# Tuning a minibinder against a glycolipid-binding domain

The target is a bacterial glycolipid-binding domain-containing protein.

Target sequence: MVATALWRRLDTPGHDACRLEQCGSGWRIEGTAVFRRKEGPASIAYRVECGADWKTVRGDVRGFLGSRPIEYLIVRQGTEWTLNGEVVHGLDHLVDLDLGFTPATNLQQLRRVPIAQGCAAHIAVAWLDAETGELTELDQRYARRGETTFWYEAPSARYEGLLELAPDGFIQHYPTLWKAEQ

Starting minibinder, 68 residues: GDEEEMERIVELAKERGRLQKMLKGAHEFIKRMRAEGNEAAVEELVRRASLHLDPQRRARLERVVAKA

Here is the predicted structure of the unmutated complex.
């Protein structure tokens, strides 16, 4: 085990606990998000494994959304993504899995793409919508403002804000959405 | 036939949450049409489906077309 985080959701009652571990030459985050939804509470266990280069190898998302069970096994082999054994077309240029219901996966993206202070990077990711079970491309821009701060934009999600990271690279504050608990 | 298959794909393009199924159907249709030398059908599918897709989803369909 290398690092842990506990987040409180800011937009609805909810919490998320996550850990980062080194696995062989690669890395794994593993956690559980629980939160209120209008259609019933969510309880989602997730695991995302990466190689030494921080590119996604697989994701495992299981739990429920209200009365509906969900199970998504995502695999990236070469440039090909599969979801529950089915090829996901059109995403061959993407190398990061992003889970929309947790702030856990930003760590992997920023470990893969080092950004110097005063510099910015565009990072497009394979974004999982847990409600629909679809992977879509999410375009993002990170601009590093300080040692632990990044101005973050995701225009298609109509979101921007100043992300704060803990020293281990997990989110400390994701404005309006998540805040780390101590 | 081909028209009915194209209509099914286009109907899927209208629905949120059906993108993966739509793209799978499009990929299979495009491969078959190209094996038959029917690029006109590929162009028509893209035109009709794209009417119901936002710019990001249109770009994704175009990537599928280019690779298929």

Every structure and outcome here comes from computational prediction of the binding interface, and none has been measured.

## 1. p.Gly17Met

Is p.Gly17Met an upgrade or a downgrade for binding? It is a large predicted downgrade, so the starting design remains the template, the best design so far.

Gly17 sits in a binder loop and just grazes the target's Glu134. With methionine there, the binder has no reliable placement. The loop may need glycine's flexibility or small size.

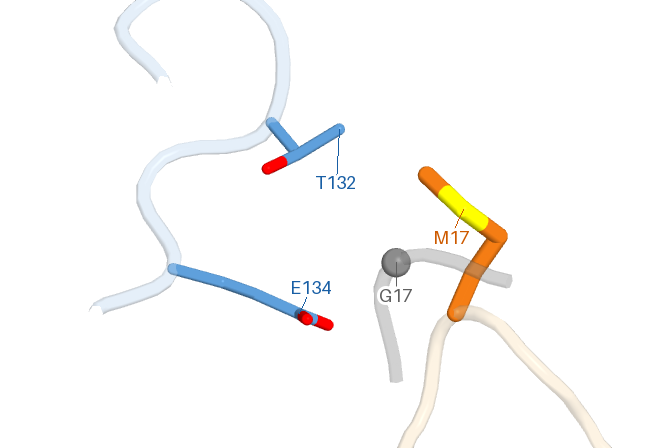
The p.Gly17Met site, with the old residue in gray, the new side chain in orange and target residues Thr132 and Glu134 in blue. Dashes in these pictures mark polar contacts in a single prediction; the text counts only contacts that most of the models share.

## 2. p.Arg18Lys + p.Leu19Arg + p.Gln56Thr

How is p.Arg18Lys + p.Leu19Arg + p.Gln56Thr expected to bind relative to the template? Probably much more weakly.

In the template, Leu19 in helix 2 hydrogen-bonds through its backbone to target Glu134. Loop residue Arg18 brushes that same glutamate, and Gln56 in helix 4 skims target Glu137 and Asp139. The mutant finds no convincing position, and no single change can be blamed.

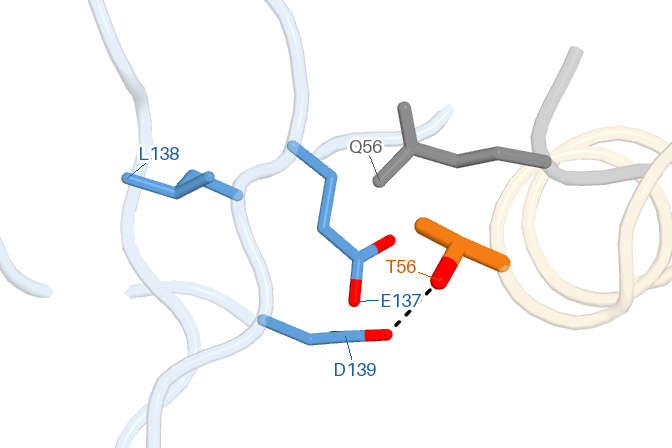
The p.Gln56Thr change beside target Glu137, Leu138 and Asp139.

## 3. p.Gly17Asp + p.Gln20Arg + p.Arg60Ala

Is binding gained or reduced with p.Gly17Asp + p.Gln20Arg + p.Arg60Ala? Predicted binding is sharply reduced.

The binder's Gln20 rests against target Val88. Arg60, in binder helix 4, hydrogen-bonds to the backbone of target His89 and Leu135 and lies against Gly90 and Leu91. Alanine's side chain cannot make such bonds, and Asp17 would bring negative charge near target Glu134. Any of the changes could explain why the mutant's placement is uncertain.

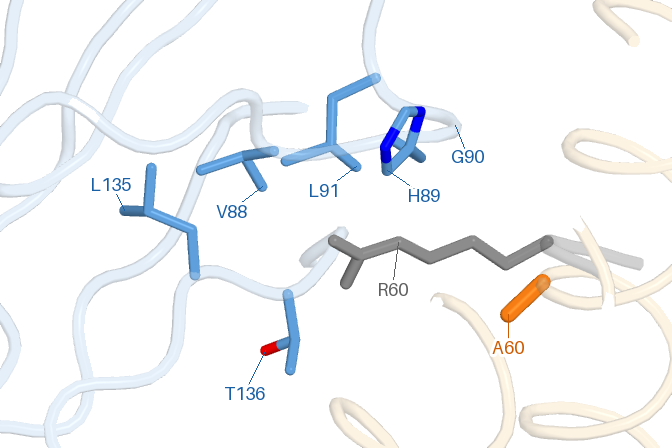
The p.Arg60Ala change, overlaid on the template's pose, with target His89, Gly90, Leu91 and Leu135.

## 4. p.Arg63Tyr

How would p.Arg63Tyr alter engagement with the target? It greatly weakens the modelled engagement.

Arg63, in binder helix 4, forms a salt bridge with target Glu137, hydrogen-bonds to the backbone of Gly90 and leans on His93. The mutant has no dependable bound arrangement, plausibly because a rigid, neutral tyrosine lacks arginine's charge and flexible reach.

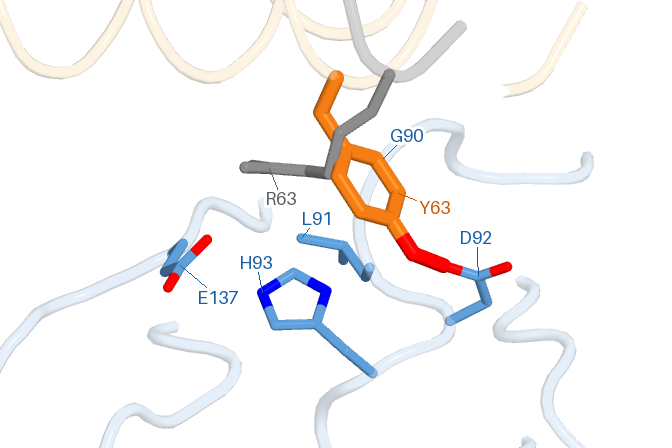
The p.Arg63Tyr change near target Gly90, His93 and Glu137.

## 5. p.Gln20Val

Is p.Gln20Val a step up or down for binding? The prediction is a long step down.

Gln20, in binder helix 2, touches target Val88, but the valine mutant cannot be placed with any certainty. Valine is short, branches close to the backbone and has no polar tip, so it may fit this site poorly despite the hydrophobic neighbor.

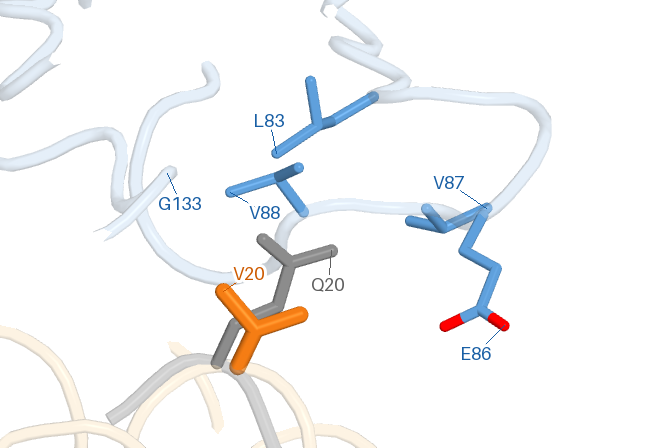
The p.Gln20Val change facing target Leu83, Val88 and Gly133.

## 6. p.Gln56Ile

What binding outcome is expected from p.Gln56Ile? Binding is likely impaired relative to the template.

The binder's Gln56 makes only glancing contact with target Glu137 and Asp139, and isoleucine leaves the complex ill defined. A greasy side chain may be a poor neighbor for these acidic groups, which favor water or polar partners.

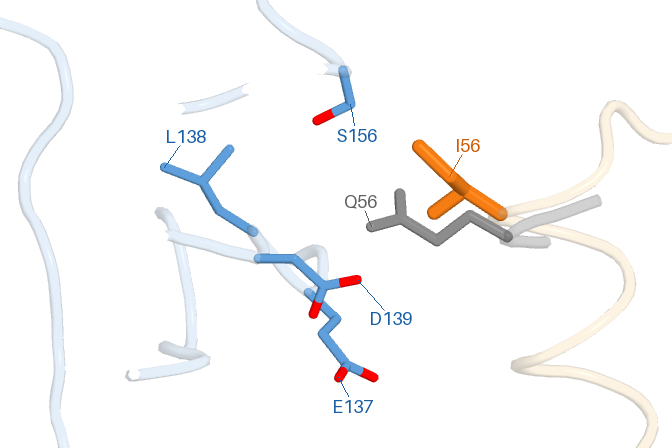
The p.Gln56Ile change with target Glu137, Asp139 and Ser156.

## 7. p.Arg16Met + p.Arg18Met + p.His27Arg

Does p.Arg16Met + p.Arg18Met + p.His27Arg gain or lose binding? It is predicted to lose a great deal.

His27, in binder helix 2, sits against target His89. In the binder loop, Arg16 has no lasting contact and Arg18 hardly reaches target Glu134. No trustworthy pose emerges for the mutant. Disrupting the histidine pairing could matter, as could removing positive charge from the loop.

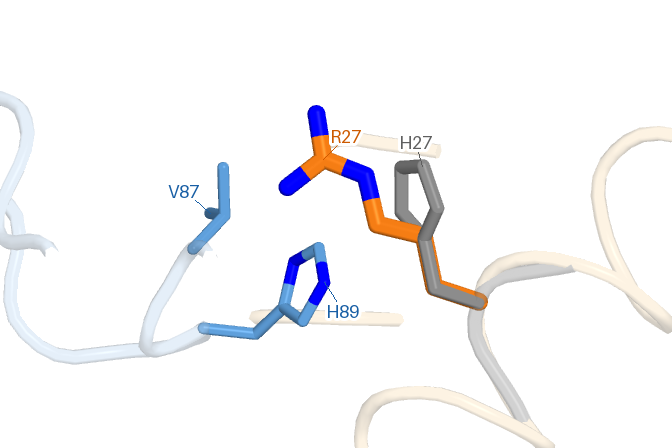
The p.His27Arg change, superimposed on the template's pose, with target Val87 and His89.

## 8. p.Gln56His

What does p.Gln56His do to engagement? It severely weakens predicted engagement.

The binder's Gln56 only skirts target Glu137 and Asp139, yet histidine leaves the binder without a clear docking position. Such faint contacts do not explain so large a loss.

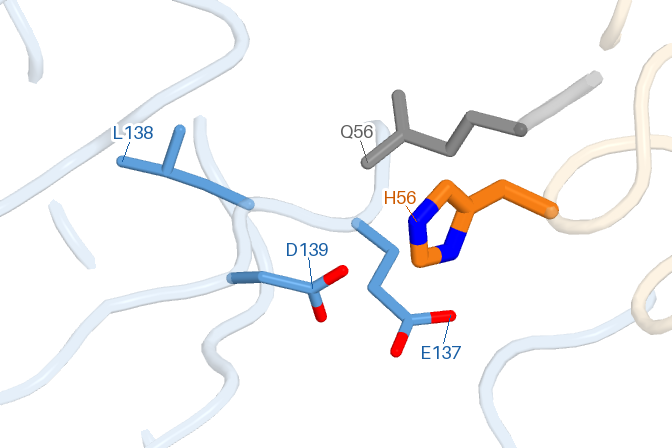
The p.Gln56His change next to target Glu137, Leu138 and Asp139.

## 9. p.Arg18Ile

For binding, is p.Arg18Ile an upgrade or a downgrade? It is a computed downgrade.

The binder's Arg18 lightly touches target Glu134, and the mutant's position is unresolved. Isoleucine may give up a loose electrostatic attraction or restrict the shape of the loop.

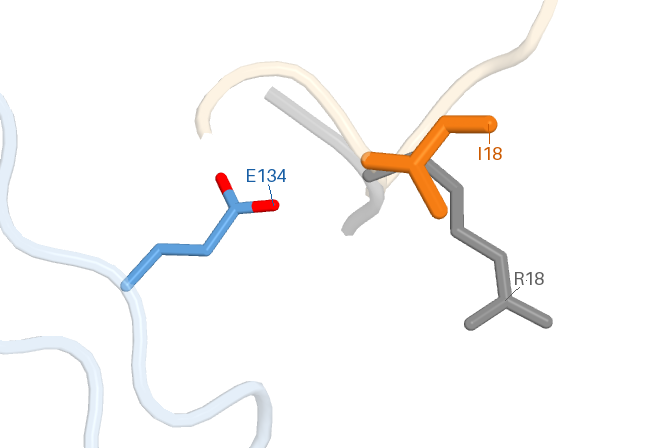
The p.Arg18Ile change beside target Glu134.

## 10. p.Gln20Asn

How should p.Gln20Asn compare with the template? Binding is expected to improve, and this mutant becomes the new template.

Where the binder's Gln20 lies against target Val88, Asn20 nestles against target Glu134 and hydrogen-bonds to it through its own backbone. Asparagine keeps the amide but is one carbon shorter, which may let this end of helix 2 settle closer to the target strand.

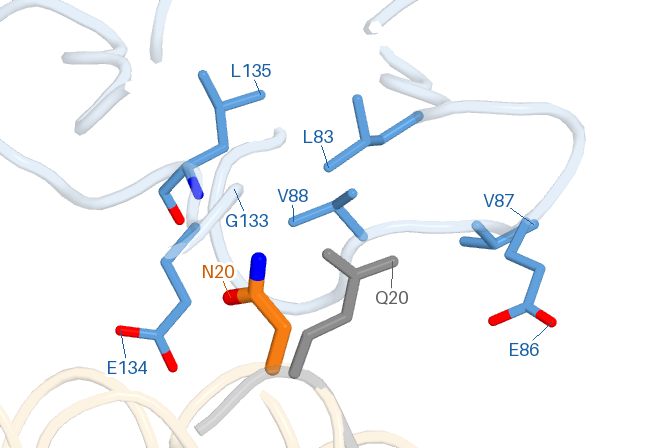
The p.Gln20Asn change among target Val88, Gly133, Glu134 and Leu135.

## 11. p.Lys67Arg

Is binding gained or reduced with p.Lys67Arg? It is reduced in the prediction, so the template keeps its lysine.

Lys67, in binder helix 4, both presses against target Asp92 and forms a salt bridge with it. Arginine keeps the bridge but loses the packing, suggesting that shape matters here as well as charge.

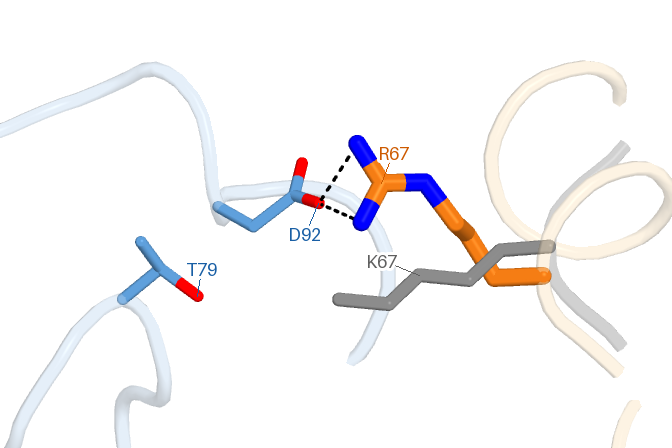
The p.Lys67Arg change with target Thr79 and Asp92.

## 12. p.Lys67Leu

How would p.Lys67Leu affect the binder's hold on the target? The modelled hold becomes far weaker.

Leucine loses lysine's salt bridge and scarcely reaches target Asp92. A shorter, uncharged side chain has little to offer a carboxylate, which probably explains why it fares worse than arginine.

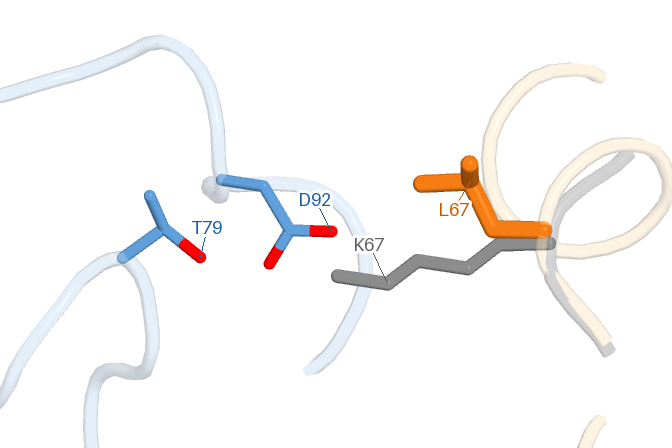
The p.Lys67Leu change near target Thr79 and Asp92.

## 13. p.Arg57Lys

Is p.Arg57Lys an upgrade or a downgrade for binding? It is a predicted upgrade, and Lys57 joins Asn20 in the template.

At this stage, neither arginine nor lysine at this helix 4 position keeps a steady contact with the target, and both are positively charged. The contacts leave the gain unexplained.

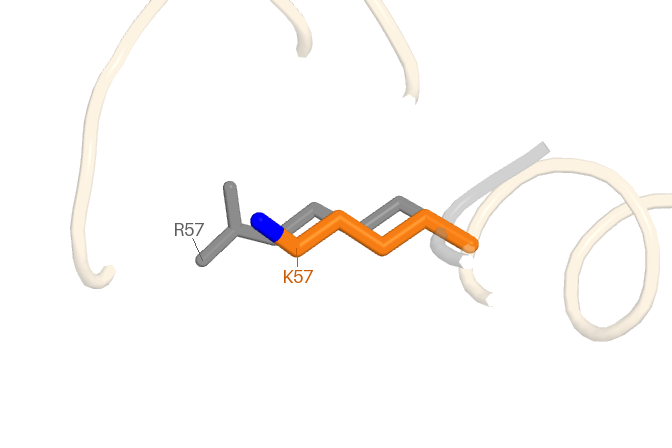
The p.Arg57Lys change, with no target residue close enough to be drawn.

## 14. p.Arg60Glu

What is the expected effect of p.Arg60Glu on binding? It is likely to be badly impaired relative to the template.

The binder's Arg60 hydrogen-bonds to the target backbone at His89 and Leu135, whereas the mutant has no credible docking position. Glutamate's charged side chain cannot donate hydrogen bonds, and it may also be repelled by nearby target Glu137.

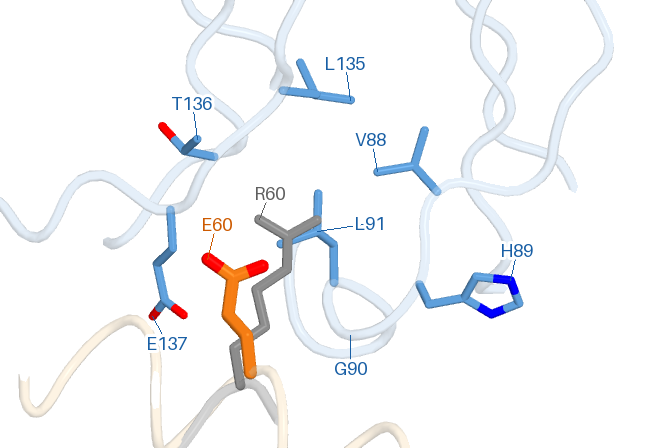
The p.Arg60Glu change, laid onto the template's pose, with target His89, Leu135 and Glu137.

## 15. p.Asn20Ser + p.Lys24Ser + p.Lys67Arg

Does binding rise or fall with p.Asn20Ser + p.Lys24Ser + p.Lys67Arg? Computed binding falls steeply.

The template's Asn20 now hydrogen-bonds to the backbone of target Leu135 as well as engaging Glu134. Its Lys24, in helix 2, forms a salt bridge with target Glu86, as Lys67 does with target Asp92. The mutant cannot be placed reliably. Arg67 is already unfavorable alone, and the short serines may add to the loss by falling out of reach of their partners.

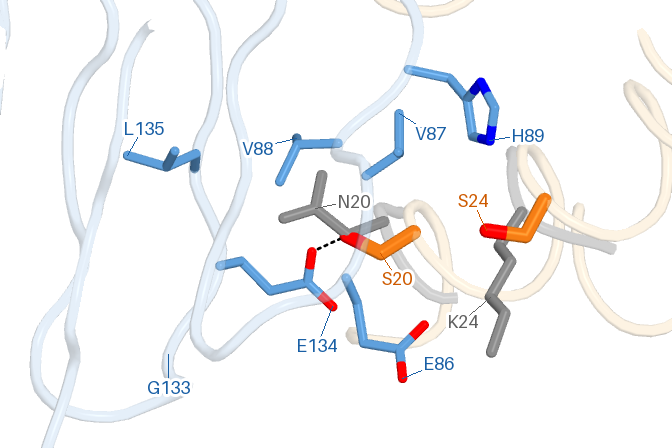
The p.Asn20Ser + p.Lys24Ser changes with target Glu86, Val88, Glu134 and Leu135.

## 16. p.Glu4Ala + p.Leu19Phe + p.Arg60Gln

How would p.Glu4Ala + p.Leu19Phe + p.Arg60Gln alter engagement? It greatly strengthens predicted engagement, and all three changes enter the template.

The binder's Phe19 keeps leucine's backbone hydrogen bond to target Glu134 and adds packing against Glu134 and Thr136, plausibly because its broad ring covers more of the strand. Binder Gln60 still lies against target Gly90 and Leu91 and bonds to the backbone of His89, but trades the backbone of Leu135 for that of Glu137. A neutral amide can evidently serve here. Position 4, in binder helix 1, has no stable contact before or after.

Elsewhere, binder Arg16 now meets target Thr132, and the backbone of binder Gly17 bonds to target Glu134. Binder Asn20 exchanges its contacts with Glu134 for packing against target Val88, while binder Gln56 loses a hydrogen bond it makes to target Asp139 in the preceding template. Because the changes arrive together, none can claim the gain alone.

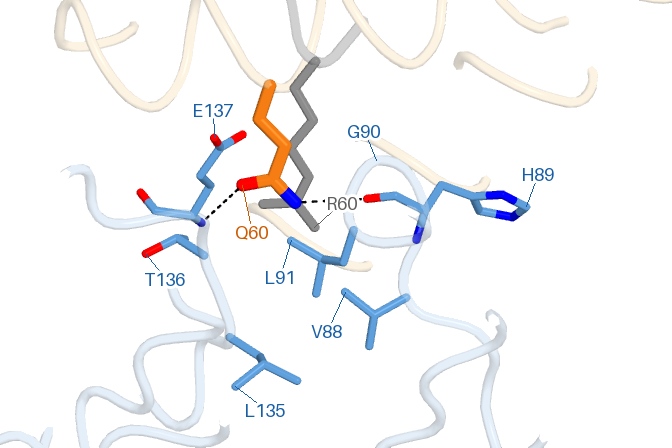
The p.Arg60Gln change among target His89, Gly90, Leu91, Leu135 and Glu137.

## 17. p.Gly17Asn + p.Asn20Leu + p.Lys67Arg

Is p.Gly17Asn + p.Asn20Leu + p.Lys67Arg a step up or down for binding? It is a big predicted step down.

The binder's Asn17 touches target Thr132, but the backbone at binder positions 17 and 18 no longer bonds to target Glu134. Leu20 lies against target Val88 and Glu134 without asparagine's bond to the Leu135 backbone, and Arg67 again keeps only the salt bridge to target Asp92. The new packing seems a poor trade for the lost hydrogen bonds, though each change's share is unknown.

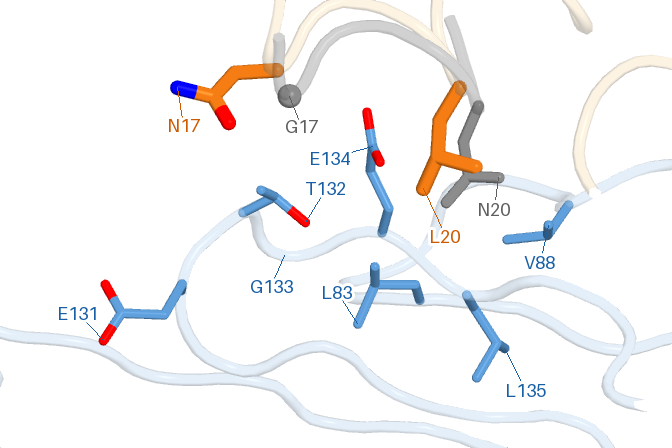
The p.Gly17Asn + p.Asn20Leu changes with target Val88, Thr132, Glu134 and Leu135.

## 18. p.Phe19His

How is p.Phe19His expected to bind relative to the template? Probably less well, so phenylalanine stays.

His19 preserves the backbone bond and packing with target Glu134 but loses touch with Thr136. The binder's Gln60 also loses its bond to the backbone of target Glu137. The smaller, more polar ring may cover the strand less effectively.

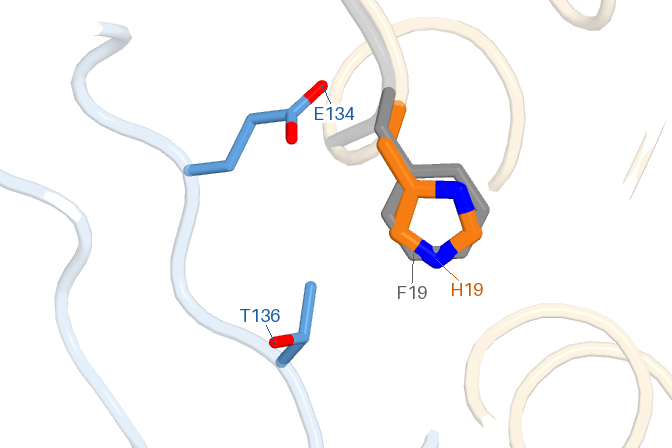
The p.Phe19His change beside target Glu134 and Thr136.

## What this target wants from a binder

The best design overall is mutant 16, which carries p.Glu4Ala + p.Leu19Phe + p.Gln20Asn + p.Arg57Lys + p.Arg60Gln. It is predicted to bind far better than the starting design, with a confidently modelled interface.

Final sequence: GDEAEMERIVELAKERGRFNKMLKGAHEFIKRMRAEGNEAAVEELVRRASLHLDPQKRAQLERVVAKA

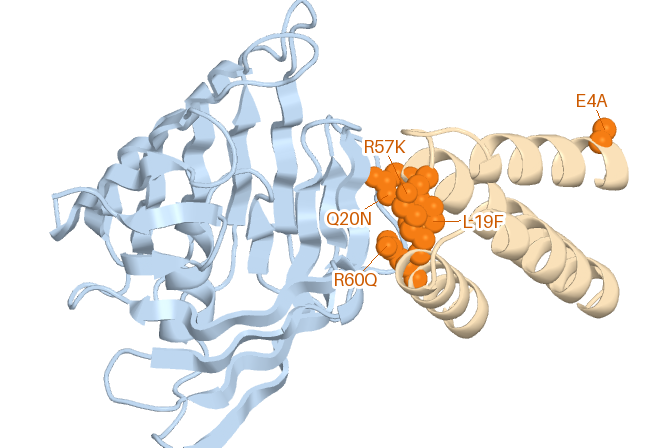
The whole final complex, with the target in pale blue, the binder in pale orange and side chains that differ from the start as orange spheres.

The predictions favor a binder whose backbone at positions 17 to 19 hydrogen-bonds to target Glu134. This works best with glycine at 17, arginine at 18 and a broad hydrophobic ring, phenylalanine, at 19 to reach target Thr136. At binder position 20 they favor asparagine, a short amide that meets target Val88 and bonds to the backbone of Leu135.

Along helix 4, they favor a hydrogen-bond donor at 60, glutamine in the best design, to link the target backbone at His89 and Glu137. Positive side chains match the target's acids: Lys57 pairs with Glu134 in the final complex, Arg63 with Glu137 and Lys67 with Asp92. The binder's Gln56 rests against target Glu137 and Ser156, while its His27 and Val64 meet target His89.

The single changes argue against methionine at binder position 17, branched hydrophobic residues at 18, 20 or 56, histidine at 19 or 56, negative charge at 60, and giving up positive charge at 63 or 67. Even arginine in place of Lys67 lowers predicted binding, so this acidic surface appears to want a close fit as well as a matching charge.